# Mutating a minibinder against a halobacterial output domain

The target sequence comes from a Halobacterial output domain-containing protein of Halobacteria: MGTRVHLDDWDAVREQLRRFGESGDVTADGERIRVEFGSAHVDVSRTGRVSTGMPLHDFEQDEPVDLVVDHESGSLTVEGDDVSYTFRRPGG

The starting design is an 87-residue minibinder: HKLSLEEYLEKIEKLEPIEKKGARFVAKAEGLKEKLGPGTTPEDVGQATLVVKYPNGEILEVETIKEFEKRMNISWEEFIKIIRENQ

The site has two exposed backbone edges. Target Leu56 to Asp62 pairs with the binder's second strand and its flanking loops, while target Asp82 to Arg88 pairs with the third strand. Target Phe59, Val83 and Tyr85 offer a hydrophobic surface between the edges, with Pro55 and Leu56 in a loop at one end and Asp82 at the other. All structures and binding outcomes here come from computation, not experiment.

## R24N, L50Q and V51Y

Predicted affinity falls sharply when R24N, L50Q and V51Y enter the starting design. Originally, binder Arg24 and Val51 make backbone hydrogen bonds with target Glu60 and Ser84, and binder Leu50 rests against target Phe59 and Tyr85. The variant cannot be placed reliably. A polar glutamine probably suits those aromatic rings poorly, but this design does not separate the mutations.

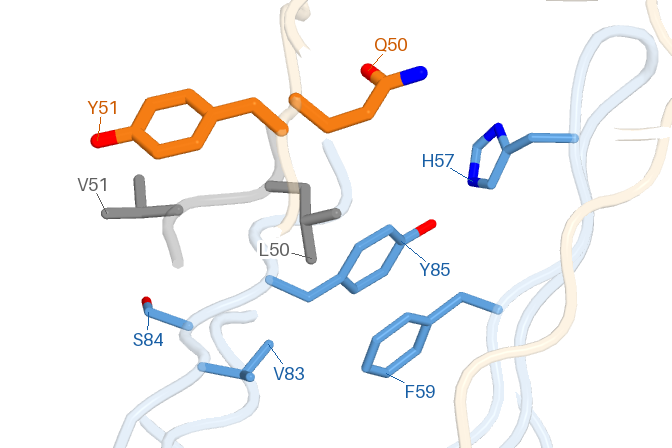
L50Q and V51Y are overlaid on the earlier pose near target Phe59, Ser84 and Tyr85, with old side chains gray, new ones orange and target residues blue. In every panel, a dashed line is a polar contact in that particular model; the discussion ignores those that don't recur across predictions.

## L32K

L32K is computed to be unfavorable, so the starting design remains the current lead. Leu32, in a binder loop, lies against target Pro55 and Leu56, which the lysine only grazes. Binder Lys35 gains a contact with target Ser39, but that apparently does not repay the loss of hydrophobic cover.

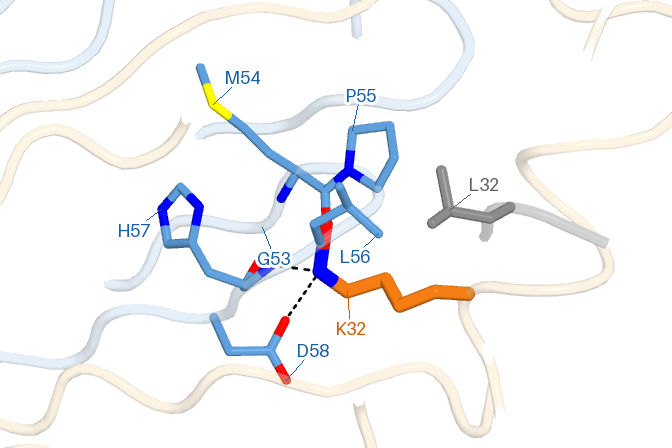
L32K is shown by target Pro55 and Leu56, with the old binder superposed on the new pose.

## G22N

With G22N, predicted affinity is much lower. Binder Gly22 sits in the loop before the second strand and hydrogen-bonds to the backbone of target Asp62. Asparagine could make the same bond in principle, yet no dependable binding mode emerges. The turn may need glycine's flexibility or lack room for a side chain.

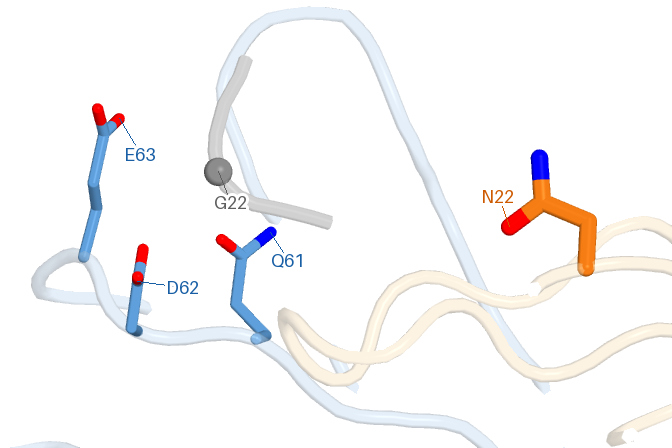
G22N is laid onto the earlier pose beside target Gln61, Asp62 and Glu63.

## K20R, K21Y and L32F

Together, K20R, K21Y and L32F are computed to be strongly unfavorable. In the current lead, binder Lys20 touches target Asp82 and Val83, binder Lys21 forms a salt bridge with that aspartate, and binder Leu32 covers target Pro55 and Leu56. Tyrosine cannot keep the salt bridge, which is one plausible cost. With the variant's placement uncertain, the bulkier arginine and phenylalanine remain suspects too.

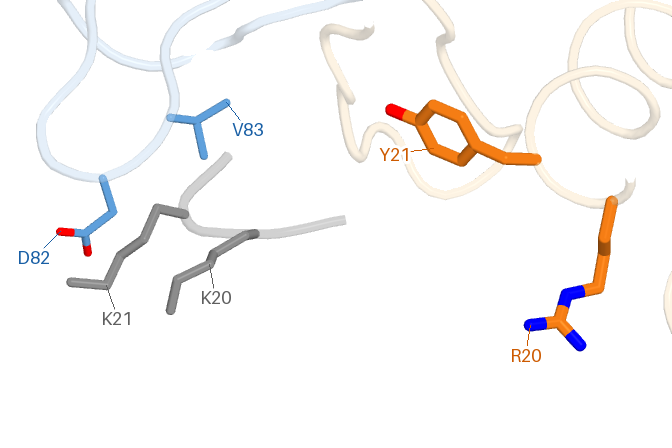
K20R and K21Y are overlaid on the earlier pose near target Asp82 and Val83.

## R24A, V45E and V51E

Predicted affinity falls steeply with R24A, V45E and V51E, and the modelled complex is unreliable. Binder Arg24 and Val51 normally pair with target Glu60 and Ser84, while Val45, in a binder loop, meets target Pro55. Removing a positive charge and adding negative ones may repel an already acidic site. Replacing the valines could also cost hydrophobic packing and strand stability.

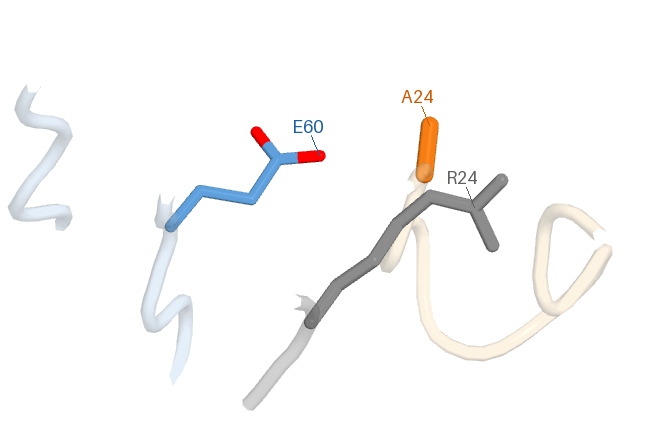
R24A is placed on the earlier pose next to target Glu60.

## L50T

L50T alone leaves predicted affinity far lower. The contacts of binder Leu50 with target Phe59 and Tyr85 give way to an arrangement too uncertain to read. Threonine is generally comfortable in a strand, so the likelier problem is that it is too short and polar for this aromatic surface.

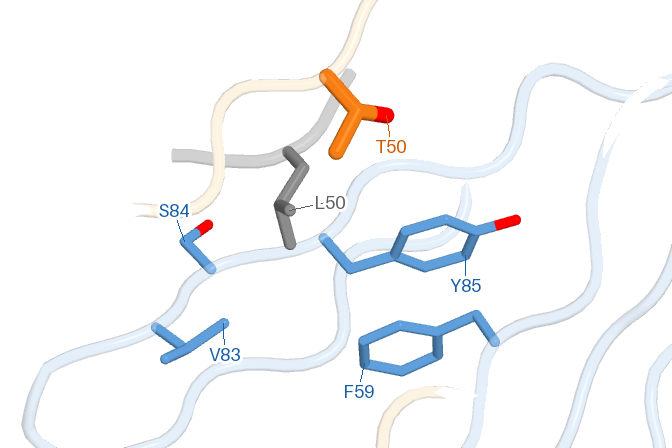
L50T is superposed on the earlier pose among target Phe59, Val83 and Tyr85.

## K53R

K53R is computed to be highly unfavorable. Lys53, on the binder's third strand, makes a backbone hydrogen bond with target Asp82, whereas the arginine variant has no well-defined position on the target. Arginine keeps both the charge and the backbone groups, so the contacts do not explain this loss.

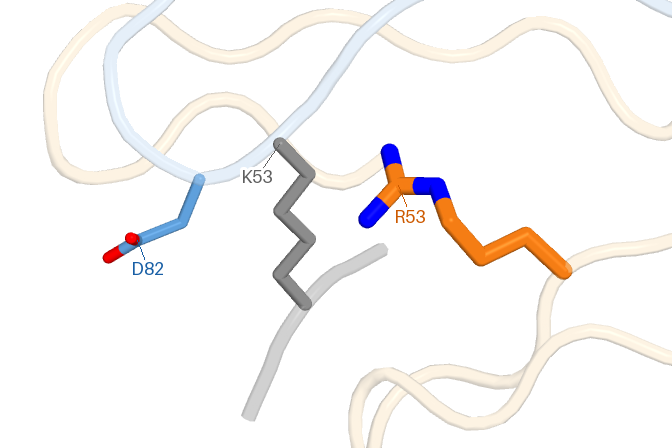
K53R is overlaid on the earlier pose beside target Asp82.

## K20H

Predicted affinity rises sharply with K20H, and this design becomes the current lead. On the binder's first strand, Lys20 touches target Asp82 and Val83, while histidine keeps only the valine contact. Elsewhere, binder Lys35 gains packing against target Pro55. A compact, mostly neutral ring may suit the valine better than a flexible, charged chain, though these modest changes hardly account for so large a gain.

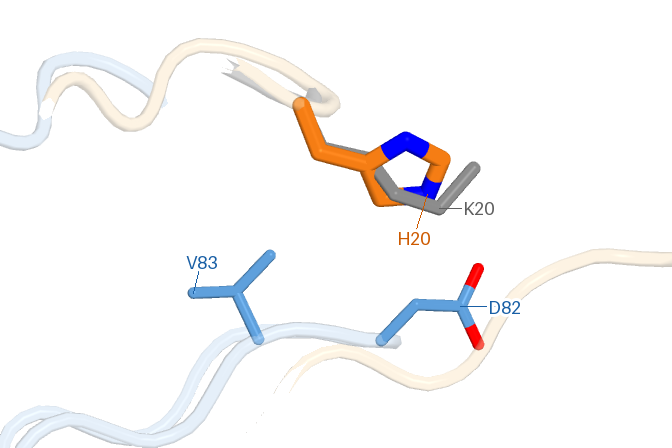
K20H is shown with target Asp82 and Val83.

## F25D, K28H and K35A

Adding F25D, K28H and K35A to the His20 design makes predicted affinity fall a long way. In the current lead, binder Phe25 lies against target His57, Phe59 and Tyr85. Binder Lys28 hydrogen-bonds to the target backbone at Met54 and Leu56 and forms a salt bridge with Asp58, and binder Lys35 touches target Ser39 and Pro55. The variant yields no trustworthy complex, perhaps because it both puts an acid on an aromatic surface and gives up that salt bridge.

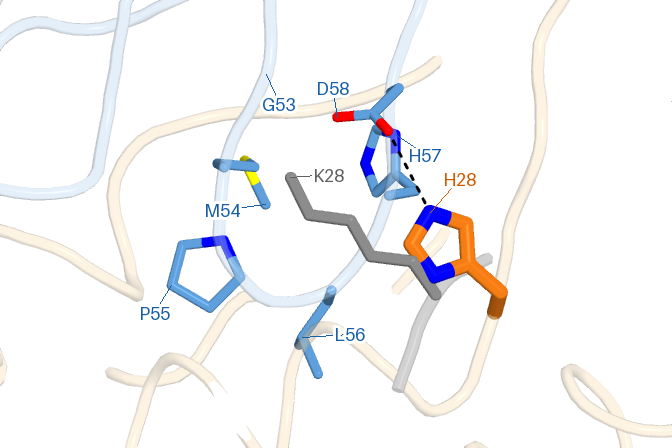
K28H is shown along the target stretch from Gly53 to Asp58.

## R24N, F25A and K28L

Predicted affinity is far lower with R24N, F25A and K28L, and the binder's placement is unresolved. Alanine lacks the ring that binder Phe25 sets against the target's aromatics, and leucine cannot replace the charge that binder Lys28 offers target Asp58. Asparagine may also weaken the strand opposite target Glu60. Binder positions 25 and 28 again look important, but neither is tested alone.

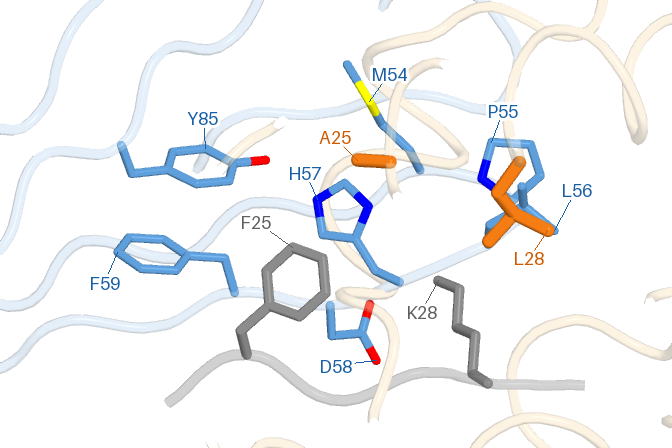
F25A and K28L are laid onto the earlier pose near target His57, Asp58, Phe59 and Tyr85.

## A27Y

A27Y is computed to be favorable and joins His20 in the current lead. Ala27, on the binder's second strand, scarcely reaches target Leu56 and His57, whereas tyrosine settles against Leu56. The larger ring probably buries hydrophobic surface that a methyl group leaves open.

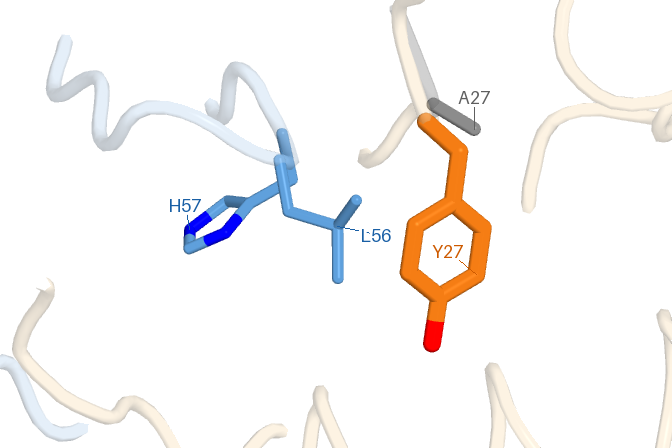
A27Y is shown beside target Leu56 and His57.

## Q47D, V51I and W76L

With Q47D, V51I and W76L, predicted affinity is higher, and all three are carried forward. Binder positions 47 and 51 keep their backbone bonds to target Arg88 and Ser84. On the binder's third helix, Leu76 largely gives up tryptophan's contact with target Leu56, which binder Val45 now reaches. Binder Phe25 loses target Tyr85, and binder Lys28 loses target Met54 and Pro55.

Aspartate may complement the nearby arginine, and isoleucine retains valine's strand-friendly branching. No new salt bridge appears, however, and the gain cannot be assigned to one mutation.

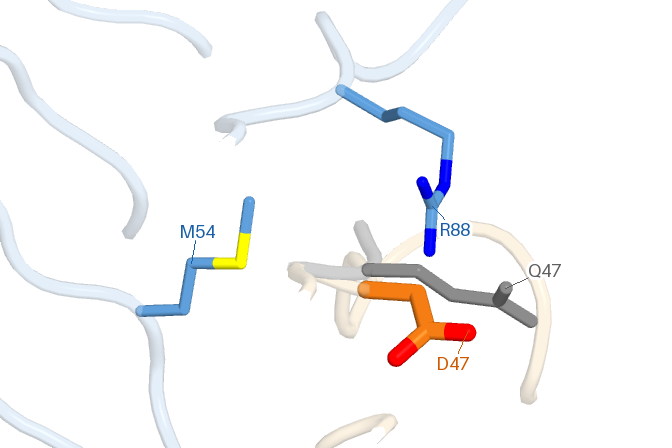
Q47D is shown with target Met54 and Arg88.

## K2P, L60K and T64A

K2P, L60K and T64A leave predicted affinity about level and are not kept. Binder positions 2 and 60 have no lasting target contact before or after. Thr64, on the binder's second helix, leans on target His57, which alanine only brushes. Binder Tyr27 picks up that histidine and binder Phe25 regains target Tyr85, while binder Leu50 loses target Phe59. These shifts may simply cancel.

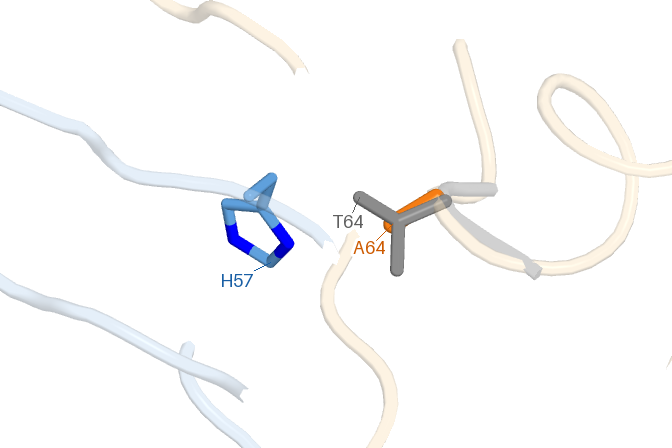
T64A is shown next to target His57.

## R24L

Predicted affinity is essentially unchanged by R24L, so the current lead stands. Leucine preserves the backbone bond to target Glu60 and adds packing against it, while binder Lys35 loses target Ser39. Strand pairing therefore seems to matter more here than charge. The earlier losses involving R24N and R24A may reflect the accompanying mutations or those residues' weaker preference for strands.

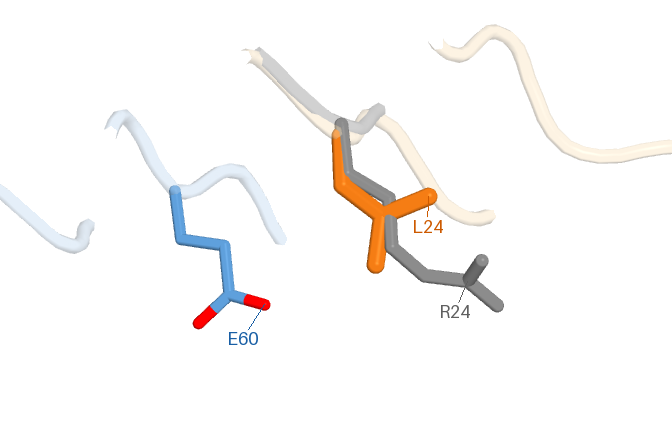
R24L is shown next to target Glu60.

## L36K, D47H and L50Y

The combination of L36K, D47H and L50Y is computed to be unfavorable. Leu36, in a binder loop, touches target Pro55, but lysine does not hold that contact, and neighboring binder Lys35 loses target Ser39 and Pro55. Binder His47 keeps the backbone bond to target Arg88 and leans against it, although binder Thr49 loses its hydrogen bond to that arginine. Binder Tyr50 still meets target Phe59 and Tyr85. A loosened loop is a plausible cause, even with binder Lys28 regaining target Pro55, but the other mutations may contribute.

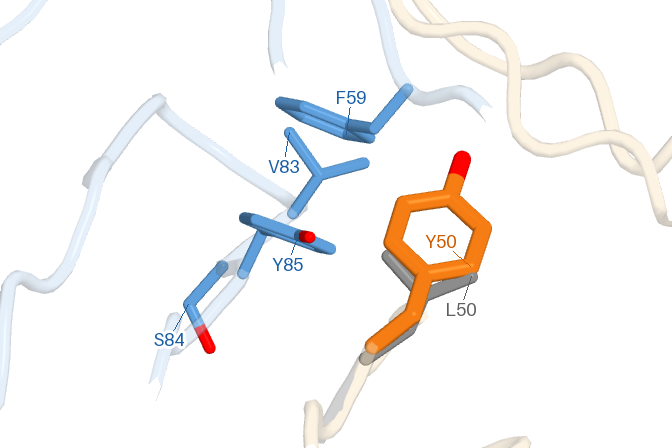
L50Y is shown among target Phe59, Val83 and Tyr85.

## D47Q

Predicted affinity holds roughly steady under the reversion D47Q, and the current lead keeps Asp47. Glutamine retains the backbone bond to target Arg88 and adds packing there, while binder Thr49 loses its hydrogen bond to the same residue. The negative charge thus appears dispensable, suggesting that the earlier gain owes more to V51I, W76L or both.

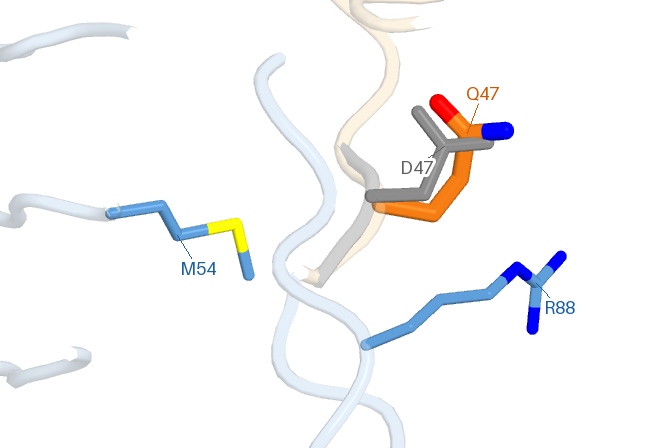
D47Q is shown with target Met54 and Arg88.

## F68E

With F68E, predicted affinity falls heavily. Phe68, on the binder's second helix, contacts target Leu56, and so does the glutamate. Around it, binder Tyr27 loses that leucine and binder Lys35 loses target Ser39 and Pro55. New contacts from binder Tyr8 to target Leu56, and from binder Phe25 to target Phe59 and Tyr85, do not compensate. A carboxylate is probably costly to bury here and may disturb the binder's own core.

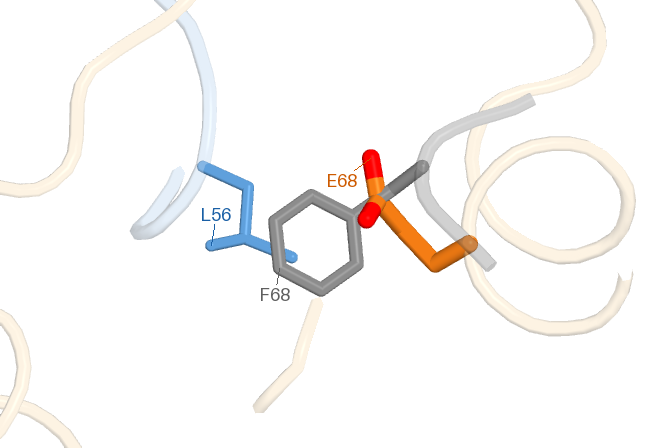
F68E is shown beside target Leu56.

## The resulting design and what the target favors

The best design overall carries K20H, A27Y, Q47D, V51I and W76L, with a confidently modelled interface and far higher predicted affinity than the start.

Its sequence is: HKLSLEEYLEKIEKLEPIEHKGARFVYKAEGLKEKLGPGTTPEDVGDATLIVKYPNGEILEVETIKEFEKRMNISLEEFIKIIRENQ

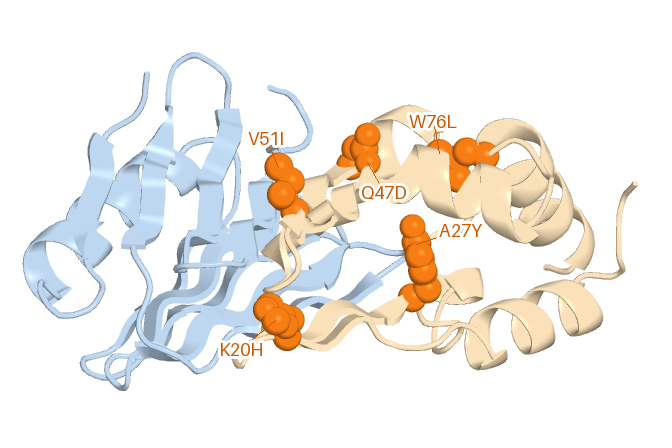
The whole final complex has the target in pale blue and the binder in pale orange, with side chains that differ from the start as orange spheres.

The predictions favor a binder that pairs with both target edges. Binder residues 22, 24, 26 and 28 bond to the backbone from target Asp62 back to Leu56, and binder residues 47, 49, 51 and 53 do so from target Arg88 back to Asp82. Between the edges, they favor hydrophobic side chains, notably binder Leu50 against target Phe59 and Tyr85, with binder Ala23 and Phe25 alongside. Histidine is preferred to lysine at binder position 20, by target Val83.

Around target Pro55 and Leu56, the models favor aromatic or aliphatic cover from binder Tyr27, Leu32 and Phe68, and probably Leu36 and Val45. Binder Lys21 and Lys28 complement target Asp82 and Asp58, though the evidence for them comes from combined mutations. Binder position 24 accepts arginine or leucine, 47 accepts aspartate or glutamine, and 51 accepts valine or isoleucine.

The predictions argue against charged or small polar residues on the hydrophobic patches, and against asparagine for binder Gly22 or arginine for binder Lys53, however mild those swaps look.